# Mutations at the interface of an antibody Fv with a BolA family protein

A histidine on a short strand marked the binding site on this target, a BolA family transcriptional regulator from Roseibium hamelinense. Structures were modelled, and computation, not measurement, decided whether each mutation strengthened, weakened or preserved binding.

Target sequence: MSVKKTIETKLQEQFAPVHLNVIDESENHRGHGGWREGGETHFRVQIASTAFDGMSRVNRHRAINDVLAQELQDGVHALAIEARSPDEPDTRIR

Starting Fv: VH: QVQLVQSGAEVKKPGSSVKVSCKASGGSGSSSTIIWVRQAPGQGLEWMGRILTLIDNANYAQKFQGRVTITADKSTTTAYMELSSLRSEDTAVYYCARGVPISLTSVIIDWGQGTLVTVSS VL: DIQMTQSPSTLSASVGDRVTITCRASQSVEEFVAWYQQKPGKAPKLLIYKASSLQSGVPSRFSGSGSGTEFTLTISSLQPDDFATYYCQQLYKSPLTFGQGTKLEIK

Computed backbone of the complex, before any changes:
């Protein structure tokens, strides 16, 4: 199973999100430390879940990092996390 | 196949508390979500709350906020629901259920047998 | 809270009939609706998830449709085993509310 699919499966199981998008952004980091041929080193996680209701941004990130601890040990060098409750707006508005 | 076995029926006085247990056994054991639902006699299903057991995160319906506590003991695969300040309208069958992720959501597939809690003076 | 309103509250029908139960959400829940069957003295049983997907082991005479705020459960040809109470549930936002139920009775 690919690292992307493993991340998707774990996040679906642990947070039951209504929205989940896991993006391999490794090509954006070509030539930098931690990058390697074959990708799957840098991911963006866009997730909306009721699990985040009443949870601070720091605690949302901690929860996601805890769930993905094995992947972060094994070759994922960075996660960019966008975690929200279903009612919260997408914070990427310019 | 996961079986959920709940503690037995209870009769309680108004103002007291009840703690219902829900033990999971069998299957893959990937029950990361335990959900509590109640049903008053002749009435519909009412979602009370759930716990995401890996991150120890409980979420409650506002109606029960402040009176309900949902916990889990991973070492015994047992979840608990405690409801305090009981009233006669809390008389119901209390179900635990296992949420299983399907296509980005948890749906309830495995239900306990139910626990009747009767609140009377 | 998202209110889920089922109609009708009670439905009388005969074996072989086609029946439709509807569920309306007070705001969009996208496709995140499940349907359950419950018989007296028993826990509910999942029939349909994600509005239209049939759960394993459920007869194909059951189907679901809808998105946004309007959802339906259809039984294409009623069997004696189908006389029960049916509930919808939204799975979009906590609390994950149920509809009030539809009791399907033999005519």
């Amino acid at each position: 199973m690919s690292v992307k699919k493993t991340i998707e499966t774990k996040l679906q199981e642990q947070f039951a999100p209504v929205h989940l998008n896991v993006i391999d952004e490794s090509e954006n980091h070509r030539g930098h430390g931690g990058w390697r041929e074959g990708g799957e080193t840098h991911f963006r996680v866009q997730i909306a879940s009721t699990a985040f209701d009443g949870m601070s941004r720091v605690n949302r990130h901690r929860a996601i990092n805890d769930v993905l601890a094995q992947e972060l040990q094994d070759g994922v060098h960075a996660l960019a996390i966008e975690a929200r409750s279903p009612d919260e707006p997408d914070t990427r508005i310019r | 196949q996961v079986q959920l076995v709940q503690s037995g029926a209870e009769v309680k006085k108004p103002g007291s508390s009840v703690k219902v247990s829900c033990k999971a056994s069998g299957g893959s054991g990937s029950s990361s979500t335990i959900i509590w639902v109640r049903q008053a006699p002749g009435q519909g299903l009412e979602w009370m709350g759930r716990i995401l057991t890996l991150i120890d995160n409980a979420n409650y319906a506002q109606k029960f906020q402040g009176r309900v506590t949902i916990t889990a003991d991973k070492s015994t695969t047992t979840a608990y629901m405690e409801l305090s300040s009981l009233r006669s309208e809390d008389t119901a069958v209390y179900y635990c259920a296992r949420g299983v992720p399907i296509s980005l959501t948890s749906v309830i597939i495995d239900w306990g047998q139910g626990t009747l809690v009767t609140v009377s003076s | 809270d998202i209110q889920m309103t089922q109609s009708p509250s009670t439905l009388s029908a005969s074996v072989g009939d086609r029946v439709t139960i509807t569920c309306r959400a007070s705001q969009s829940v996208e496709e995140f609706v499940a349907w359950y069957q419950q018989k007296p003295g028993k826990a509910p049983k999942l029939l349909i998830y994600k509005a239209s997907s049939l759960q394993s082991g459920v007869p194909s005479r059951f189907s679901g449709s809808g998105s946004g705020t309007e959802f339906t459960l259809t039984i294409s040809s009623l069997q004696p085993d189908d006389f029960a109470t049916y509930y919808c549930q939204q799975l979009y936002k906590s609390p994950l509310t149920f509809g009030q139920g539809t009791k399907l009775e033999i005519k």

Numbering runs sequentially along each chain, not by an antibody scheme. Binder residues are marked VH or VL, and all others belong to the target. Each mutant was made from, and compared with, the best design up to that point, termed the parent sequence.

## 1. VH p.Ser30Thr

VH Ser30, in CDR-H1, had no steady contact with the target. On changing it to threonine, predicted binding was essentially unaffected, and the parent sequence was kept. Threonine grazed Gln14, while VH Ser32 lost its hydrogen bond to the Glu13 backbone. The position appeared peripheral.

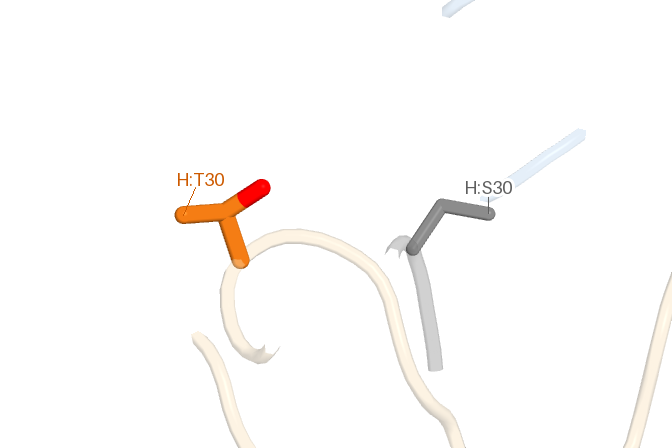
VH p.Ser30Thr, with the old binder laid onto the new pose and no target residue near enough to draw (close-ups show old side chains gray, new ones orange and target residues blue). These views use one predicted model apiece and draw its polar contacts as dashes; some don't hold up in repeat predictions, and the text doesn't count them.

## 2. VH p.Ile55Gly

VH Ile55, in CDR-H2, lay against Phe15 and Ala63. With glycine there, predicted affinity worsened, and the mutation was dropped. The mutant could not be placed reliably, but removing a branched hydrocarbon probably left this nonpolar patch uncovered.

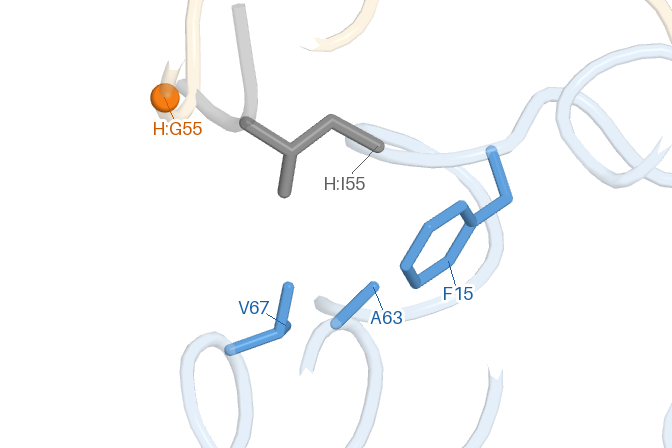
VH p.Ile55Gly with target Phe15, Ala63 and Val67.

## 3. VL p.Glu30Ser

VL Glu30, in CDR-L1, was hydrogen-bonded to His19. Relative to the parent sequence, serine seemed to disfavor the modelled complex and was not retained. The resulting pose was uncertain. Serine, short and uncharged, may have been unable to replace a carboxylate that reached the imidazole.

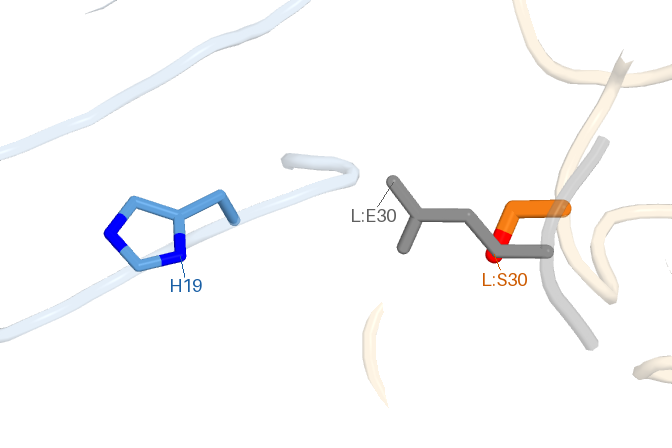
VL p.Glu30Ser with target His19.

## 4. VH p.Ser103Val and VH p.Thr105Gly

In CDR-H3, VH Ser103 had no persistent contact, and VH Thr105 brushed Ala16 and Pro17. The double mutant was predicted to be the stronger binder and became the parent sequence.

VH Gly105 formed a backbone-to-backbone hydrogen bond with Pro17, while VH Val103 only skimmed Gln12. VH Pro101 gained packing against Ala16, and VH Leu104 against Val18 and His19, although the bond from VH Ser32 to Glu13 disappeared. Glycine plausibly let the main chains approach, but neither mutation was tested alone.

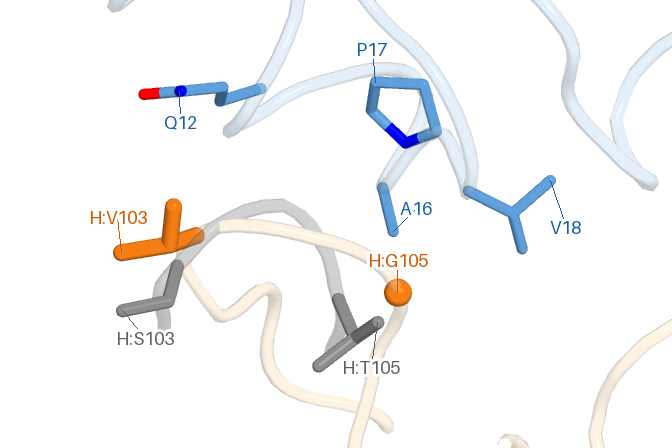
VH p.Thr105Gly and VH p.Ser103Val with target Gln12, Ala16, Pro17 and Val18.

## 5. VH p.Ser31Arg

VH Ser31, in CDR-H1, lightly touched Glu13. With arginine, the binder ranked below the parent sequence in predicted binding and was set aside.

Arginine formed no salt bridge with Glu13 and merely grazed Gln14. VH Arg50 gained a bond to the Ala51 backbone, VH Leu54 met Val67, and VL Leu96 met Thr50. However, VH Leu104 left Val18, and VL Ser94 lost its hydrogen bonding to Thr50. The long side chain may have shifted the Fv without adding a useful contact of its own.

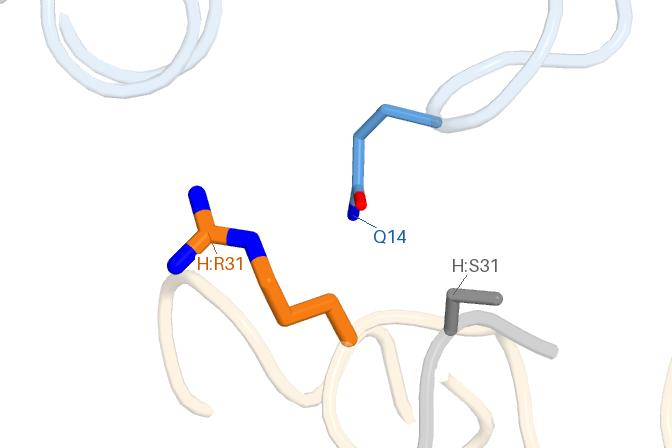
VH p.Ser31Arg with target Gln14.

## 6. VH p.Leu54Gly and VH p.Ile102Gly

VH Leu54, in CDR-H2, rested on Gln14, whereas VH Ile102, in CDR-H3, had no stable partner. The predicted consequence for complex formation was a gain, and both glycines were carried forward.

VH Gly54 barely reached Gln14, and VH Gly102 barely reached Gln12. VH Leu52 and VH Ile55 gained packing against Phe15, and VH Arg50 bonded to Thr50. VH Pro101 withdrew from Ala16, and VH Leu104 from Val18 and His19. Removing bulk may have seated CDR-H2 better on the phenylalanine, though the two contributions could not be separated.

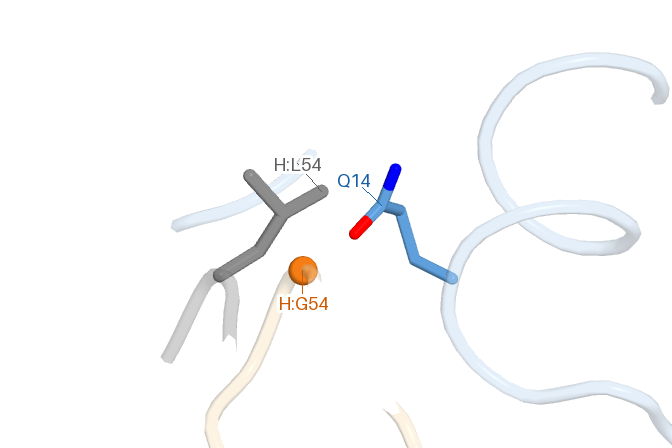
VH p.Leu54Gly with target Gln14.

## 7. VH p.Gly105Val and VL p.Phe32Leu

VH Gly105 held the main-chain bond to Pro17, and VL Phe32, in CDR-L1, covered Val18. With both replaced, predicted binding suffered greatly, and the mutant was discarded.

VL Leu32 still met Val18, but VH Val105 lost the bond and only brushed Gln12 and Pro17. VH Leu104 also lost contact with Pro17. A β-branched residue, like the original threonine, probably held the backbones apart, although the loss of the aromatic ring may have contributed.

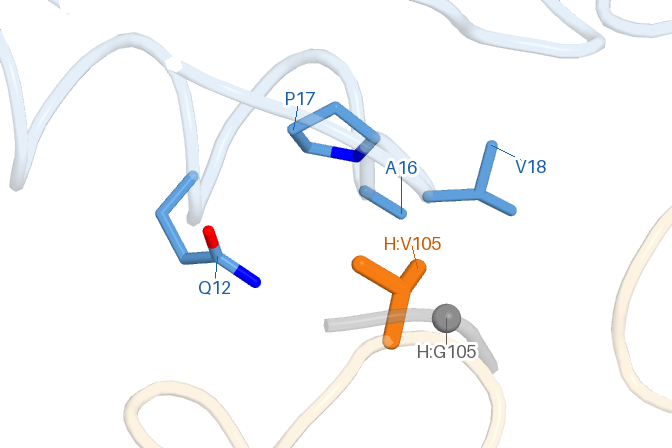
VH p.Gly105Val with target Gln12, Ala16, Pro17 and Val18.

## 8. VH p.Gly54Leu and VL p.Leu91Ile

VH Gly54 had marginal contact with Gln14, as did VL Leu91, in CDR-L3, with Val18. Predicted affinity worsened sharply, and neither mutation was kept.

The restored leucine and VH Ser32 both leaned on Gln14, and VL Ile91 remained marginal at Val18. VH Asn57 lost both its packing and its hydrogen bond at Ala51. Bulk at VH position 54 may have displaced CDR-H2, consistent with mutant 6, but an effect of the isoleucine was not excluded.

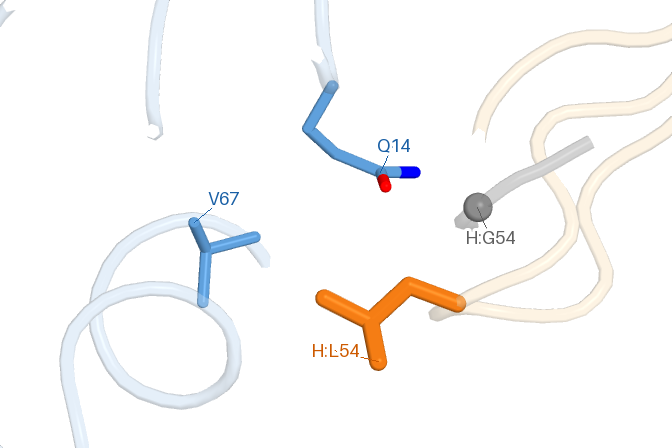
VH p.Gly54Leu with target Gln14 and Val67.

## 9. VH p.Asn57Ser

VH Asn57, in CDR-H2, sat against Ala51 and hydrogen-bonded to its backbone. Relative to the parent sequence, serine seemed to strongly disfavor the modelled complex and was rejected. It made only glancing contact with Ala51 and Met55. The shorter side chain probably could not span the distance that the amide had bridged.

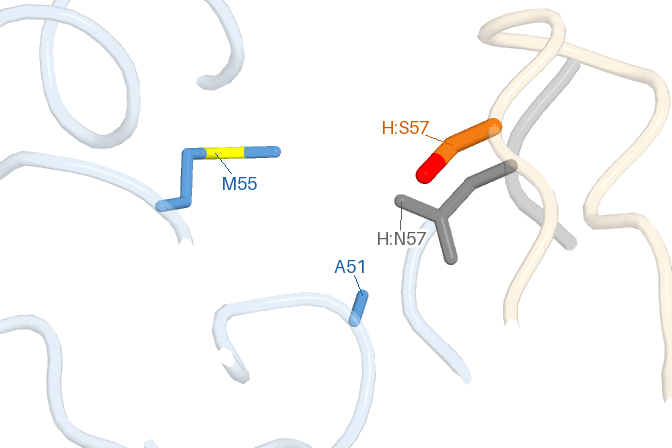
VH p.Asn57Ser with target Ala51 and Met55.

## 10. VL p.Leu96His

VL Leu96, in CDR-L3, made no lasting contact. The histidine mutant was predicted to be the stronger binder and became the parent sequence. Histidine just reached Thr50. VL Lys93 gained packing against Pro86, while VL Tyr92 lost a bond to that residue's backbone. These small shifts did not clearly explain the gain.

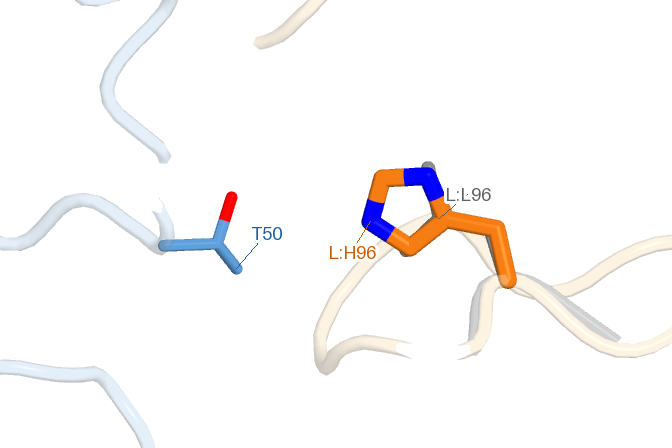
VL p.Leu96His with target Thr50.

## 11. VL p.Ser94Thr

VL Ser94, in CDR-L3, nestled against Thr50. With threonine, the binder ranked far below the parent sequence in predicted binding and was dropped.

Threonine kept that contact and added a hydrogen bond to Asp53, and VL Tyr92 regained its bond to the Pro86 backbone. Yet VL Tyr92 left Val18, and VH Ile55 left Gln14. The extra methyl group may have nudged the Fv, costing packing that the polar bonds did not repay.

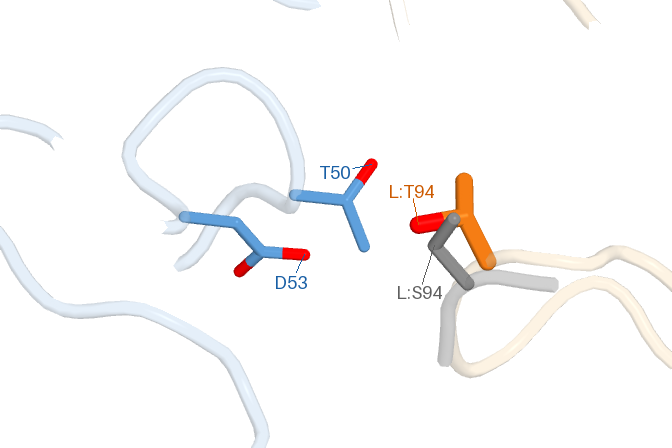
VL p.Ser94Thr with target Thr50 and Asp53.

## 12. VH p.Ser31Arg and VL p.Phe32Tyr

In this parent sequence, VH Ser31 was hydrogen-bonded to Gln14, and VL Phe32 lay on Val18. The predicted consequence for complex formation was a large loss, so the pair was not adopted.

Arginine made no consistent contact. Tyrosine stayed on Val18 and bonded to its backbone. Losing the serine's bond offered one likely cause, but this mutant could not apportion the effect.

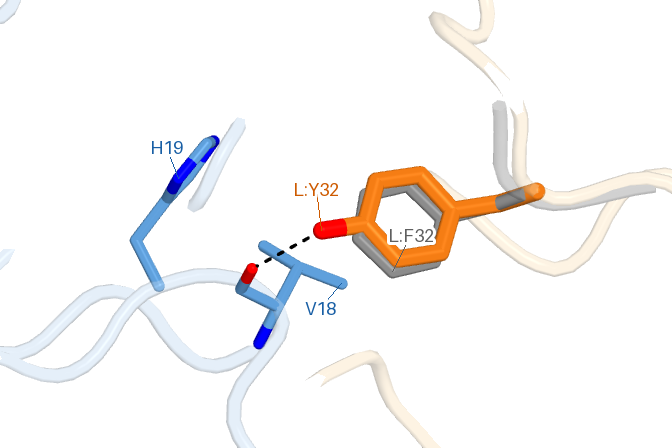
VL p.Phe32Tyr with target Val18 and His19.

## 13. VH p.Ser31Arg and VH p.Leu104Asp

VH Ser31 bonded to Gln14, and VH Leu104, in CDR-H3, pressed against Val18. With both replaced, predicted binding suffered severely, and the parent sequence stood.

Arginine only skimmed Glu13 and Gln14. Aspartate found no steady partner, and the neighbouring VH Gly105 lost its bond to Pro17. A carboxylate was probably ill suited to the nonpolar valine, though the arginine may also have contributed.

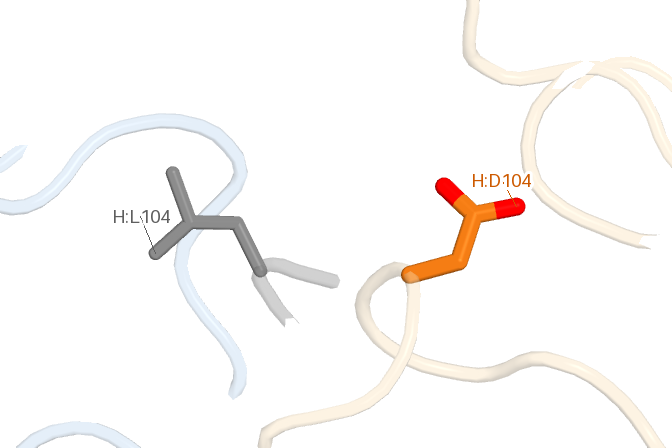
VH p.Leu104Asp, with the old binder laid onto the new pose and no target residue near enough to draw.

## 14. VH p.Thr33Gln

VH Thr33, in CDR-H1, grazed Ala16. With glutamine, predicted affinity was roughly maintained, and the parent sequence was kept. Glutamine made the same faint contact, suggesting room for a longer side chain but no partner for its amide.

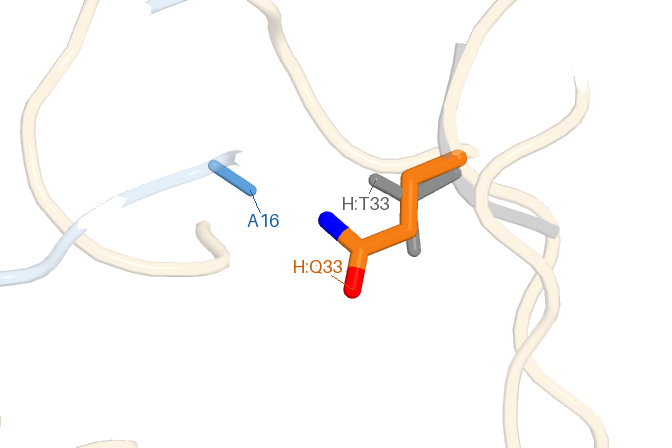
VH p.Thr33Gln with target Ala16.

## 15. VH p.Thr33Gln and VL p.Phe32Tyr

VH Thr33 brushed Ala16, and VL Phe32 covered Val18. Relative to the parent sequence, the pair seemed to strongly disfavor the modelled complex and was discarded.

Glutamine remained marginal at Ala16. Tyrosine again lay on Val18 and bonded to its backbone, while VH Ile55 lost Gln14. Because the glutamine alone was neutral, tyrosine was the likely cause. Accommodating its hydroxyl may have tilted the Fv.

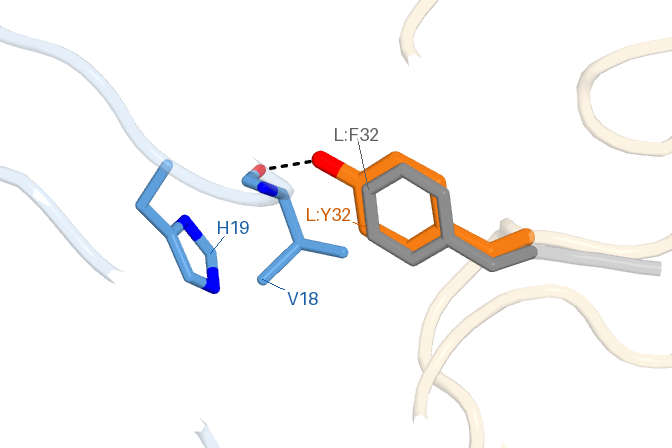
VL p.Phe32Tyr with target Val18 and His19.

## 16. VH p.Ser106Ala and VL p.Phe32Tyr

VH Ser106, in CDR-H3, lightly touched Ala16, and VL Phe32 rested on Val18. The double mutant was predicted to be much the weaker binder and was not retained.

Alanine kept the light touch, and tyrosine repeated its packing and backbone bond at Val18. VH Leu104 gained Gln12, but VH Ile55 lost Gln14 and VH Pro101 lost Glu13. The recurring pattern pointed to tyrosine, although alanine was never tested alone.

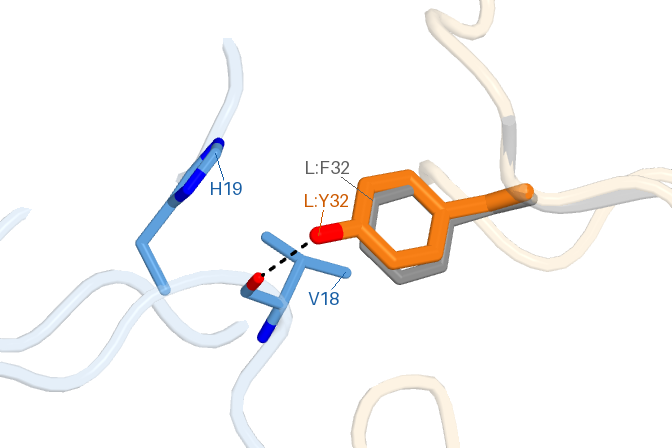
VL p.Phe32Tyr with target Val18 and His19.

## 17. VH p.Ser31Arg and VL p.Ser94Thr

VH Ser31 bonded to Gln14, and VL Ser94 abutted Thr50. With both mutations, the binder ranked far below the parent sequence in predicted binding and was set aside.

Arginine only grazed Glu13 and Gln14. The changes of mutant 11 recurred: threonine kept Thr50 and bonded to Asp53, VL Tyr92 traded Val18 for the Pro86 backbone, and VH Ile55 left Gln14. VH Asn57 also lost its bond to Ala51. Each mutation had been unfavorable alone, and neither appeared to rescue the other.

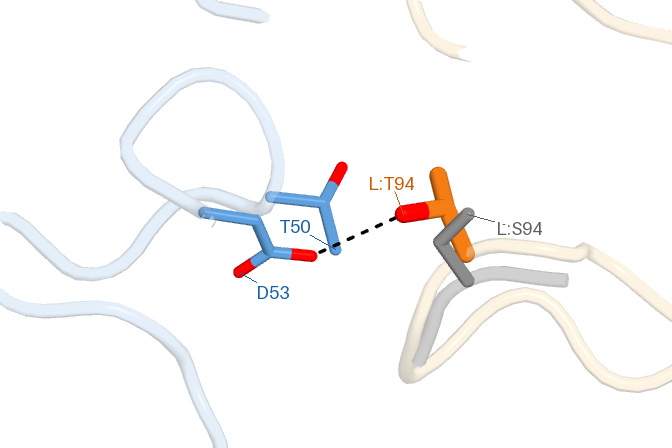
VL p.Ser94Thr with target Thr50 and Asp53.

## The resulting design and the target's preferences

Mutant 10 was the best overall. It carried VH p.Leu54Gly, VH p.Ile102Gly, VH p.Ser103Val, VH p.Thr105Gly and VL p.Leu96His. Its interface was modelled with confidence, and it was predicted to bind far better than the starting Fv.

Final Fv: VH: QVQLVQSGAEVKKPGSSVKVSCKASGGSGSSSTIIWVRQAPGQGLEWMGRILTGIDNANYAQKFQGRVTITADKSTTTAYMELSSLRSEDTAVYYCARGVPGVLGSVIIDWGQGTLVTVSS VL: DIQMTQSPSTLSASVGDRVTITCRASQSVEEFVAWYQQKPGKAPKLLIYKASSLQSGVPSRFSGSGSGTEFTLTISSLQPDDFATYYCQQLYKSPHTFGQGTKLEIK

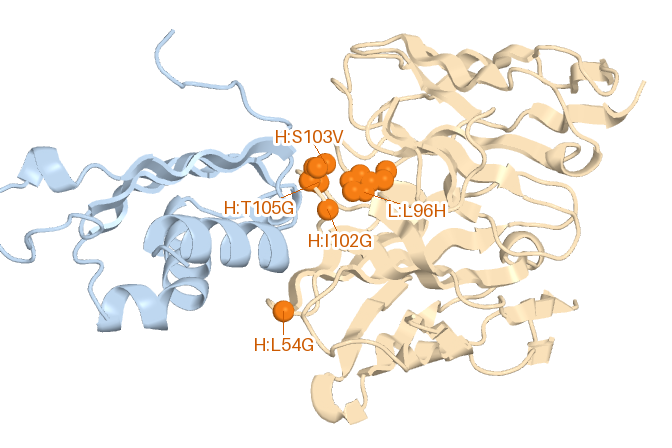
The whole final complex, with the target pale blue, the binder pale orange and side chains that differ from the start as orange spheres.

The predictions favored nonpolar cover over target Phe15 and Val18. VH Leu52 and VH Ile55 supplied it at the former, and VH Leu104, VL Phe32 and VL Tyr92 at the latter. Between these patches, glycine at VH position 105 appeared to permit main-chain bonding to Pro17. Glycines at VH positions 54 and 102 were favored as a pair, and histidine was preferred to leucine at VL position 96.

Polar contacts seemed to need the right reach: a carboxylate at VL position 30 for His19, an amide at VH position 57 for the Ala51 backbone, and small serines at VH position 31 by Gln14 and VL position 94 by Thr50. Bonds from VH Arg50 to Thr50 and from VH Asn59 to Thr50 and Asp53, and a salt bridge from VL Lys93 to Asp87, completed the modelled interface but were not probed by mutation.

The predictions argued against shortening VH Ile55, VH Asn57 or VL Glu30, and against arginine at VH position 31. Paired mutants also cast doubt on charge at VH position 104 and bulk at VH positions 54 and 105. Tyrosine at VL position 32 and threonine at VL position 94 each added a hydrogen bond, yet every mutant carrying either was predicted to bind far worse, so preserving the existing fit appeared to matter more than adding a polar contact.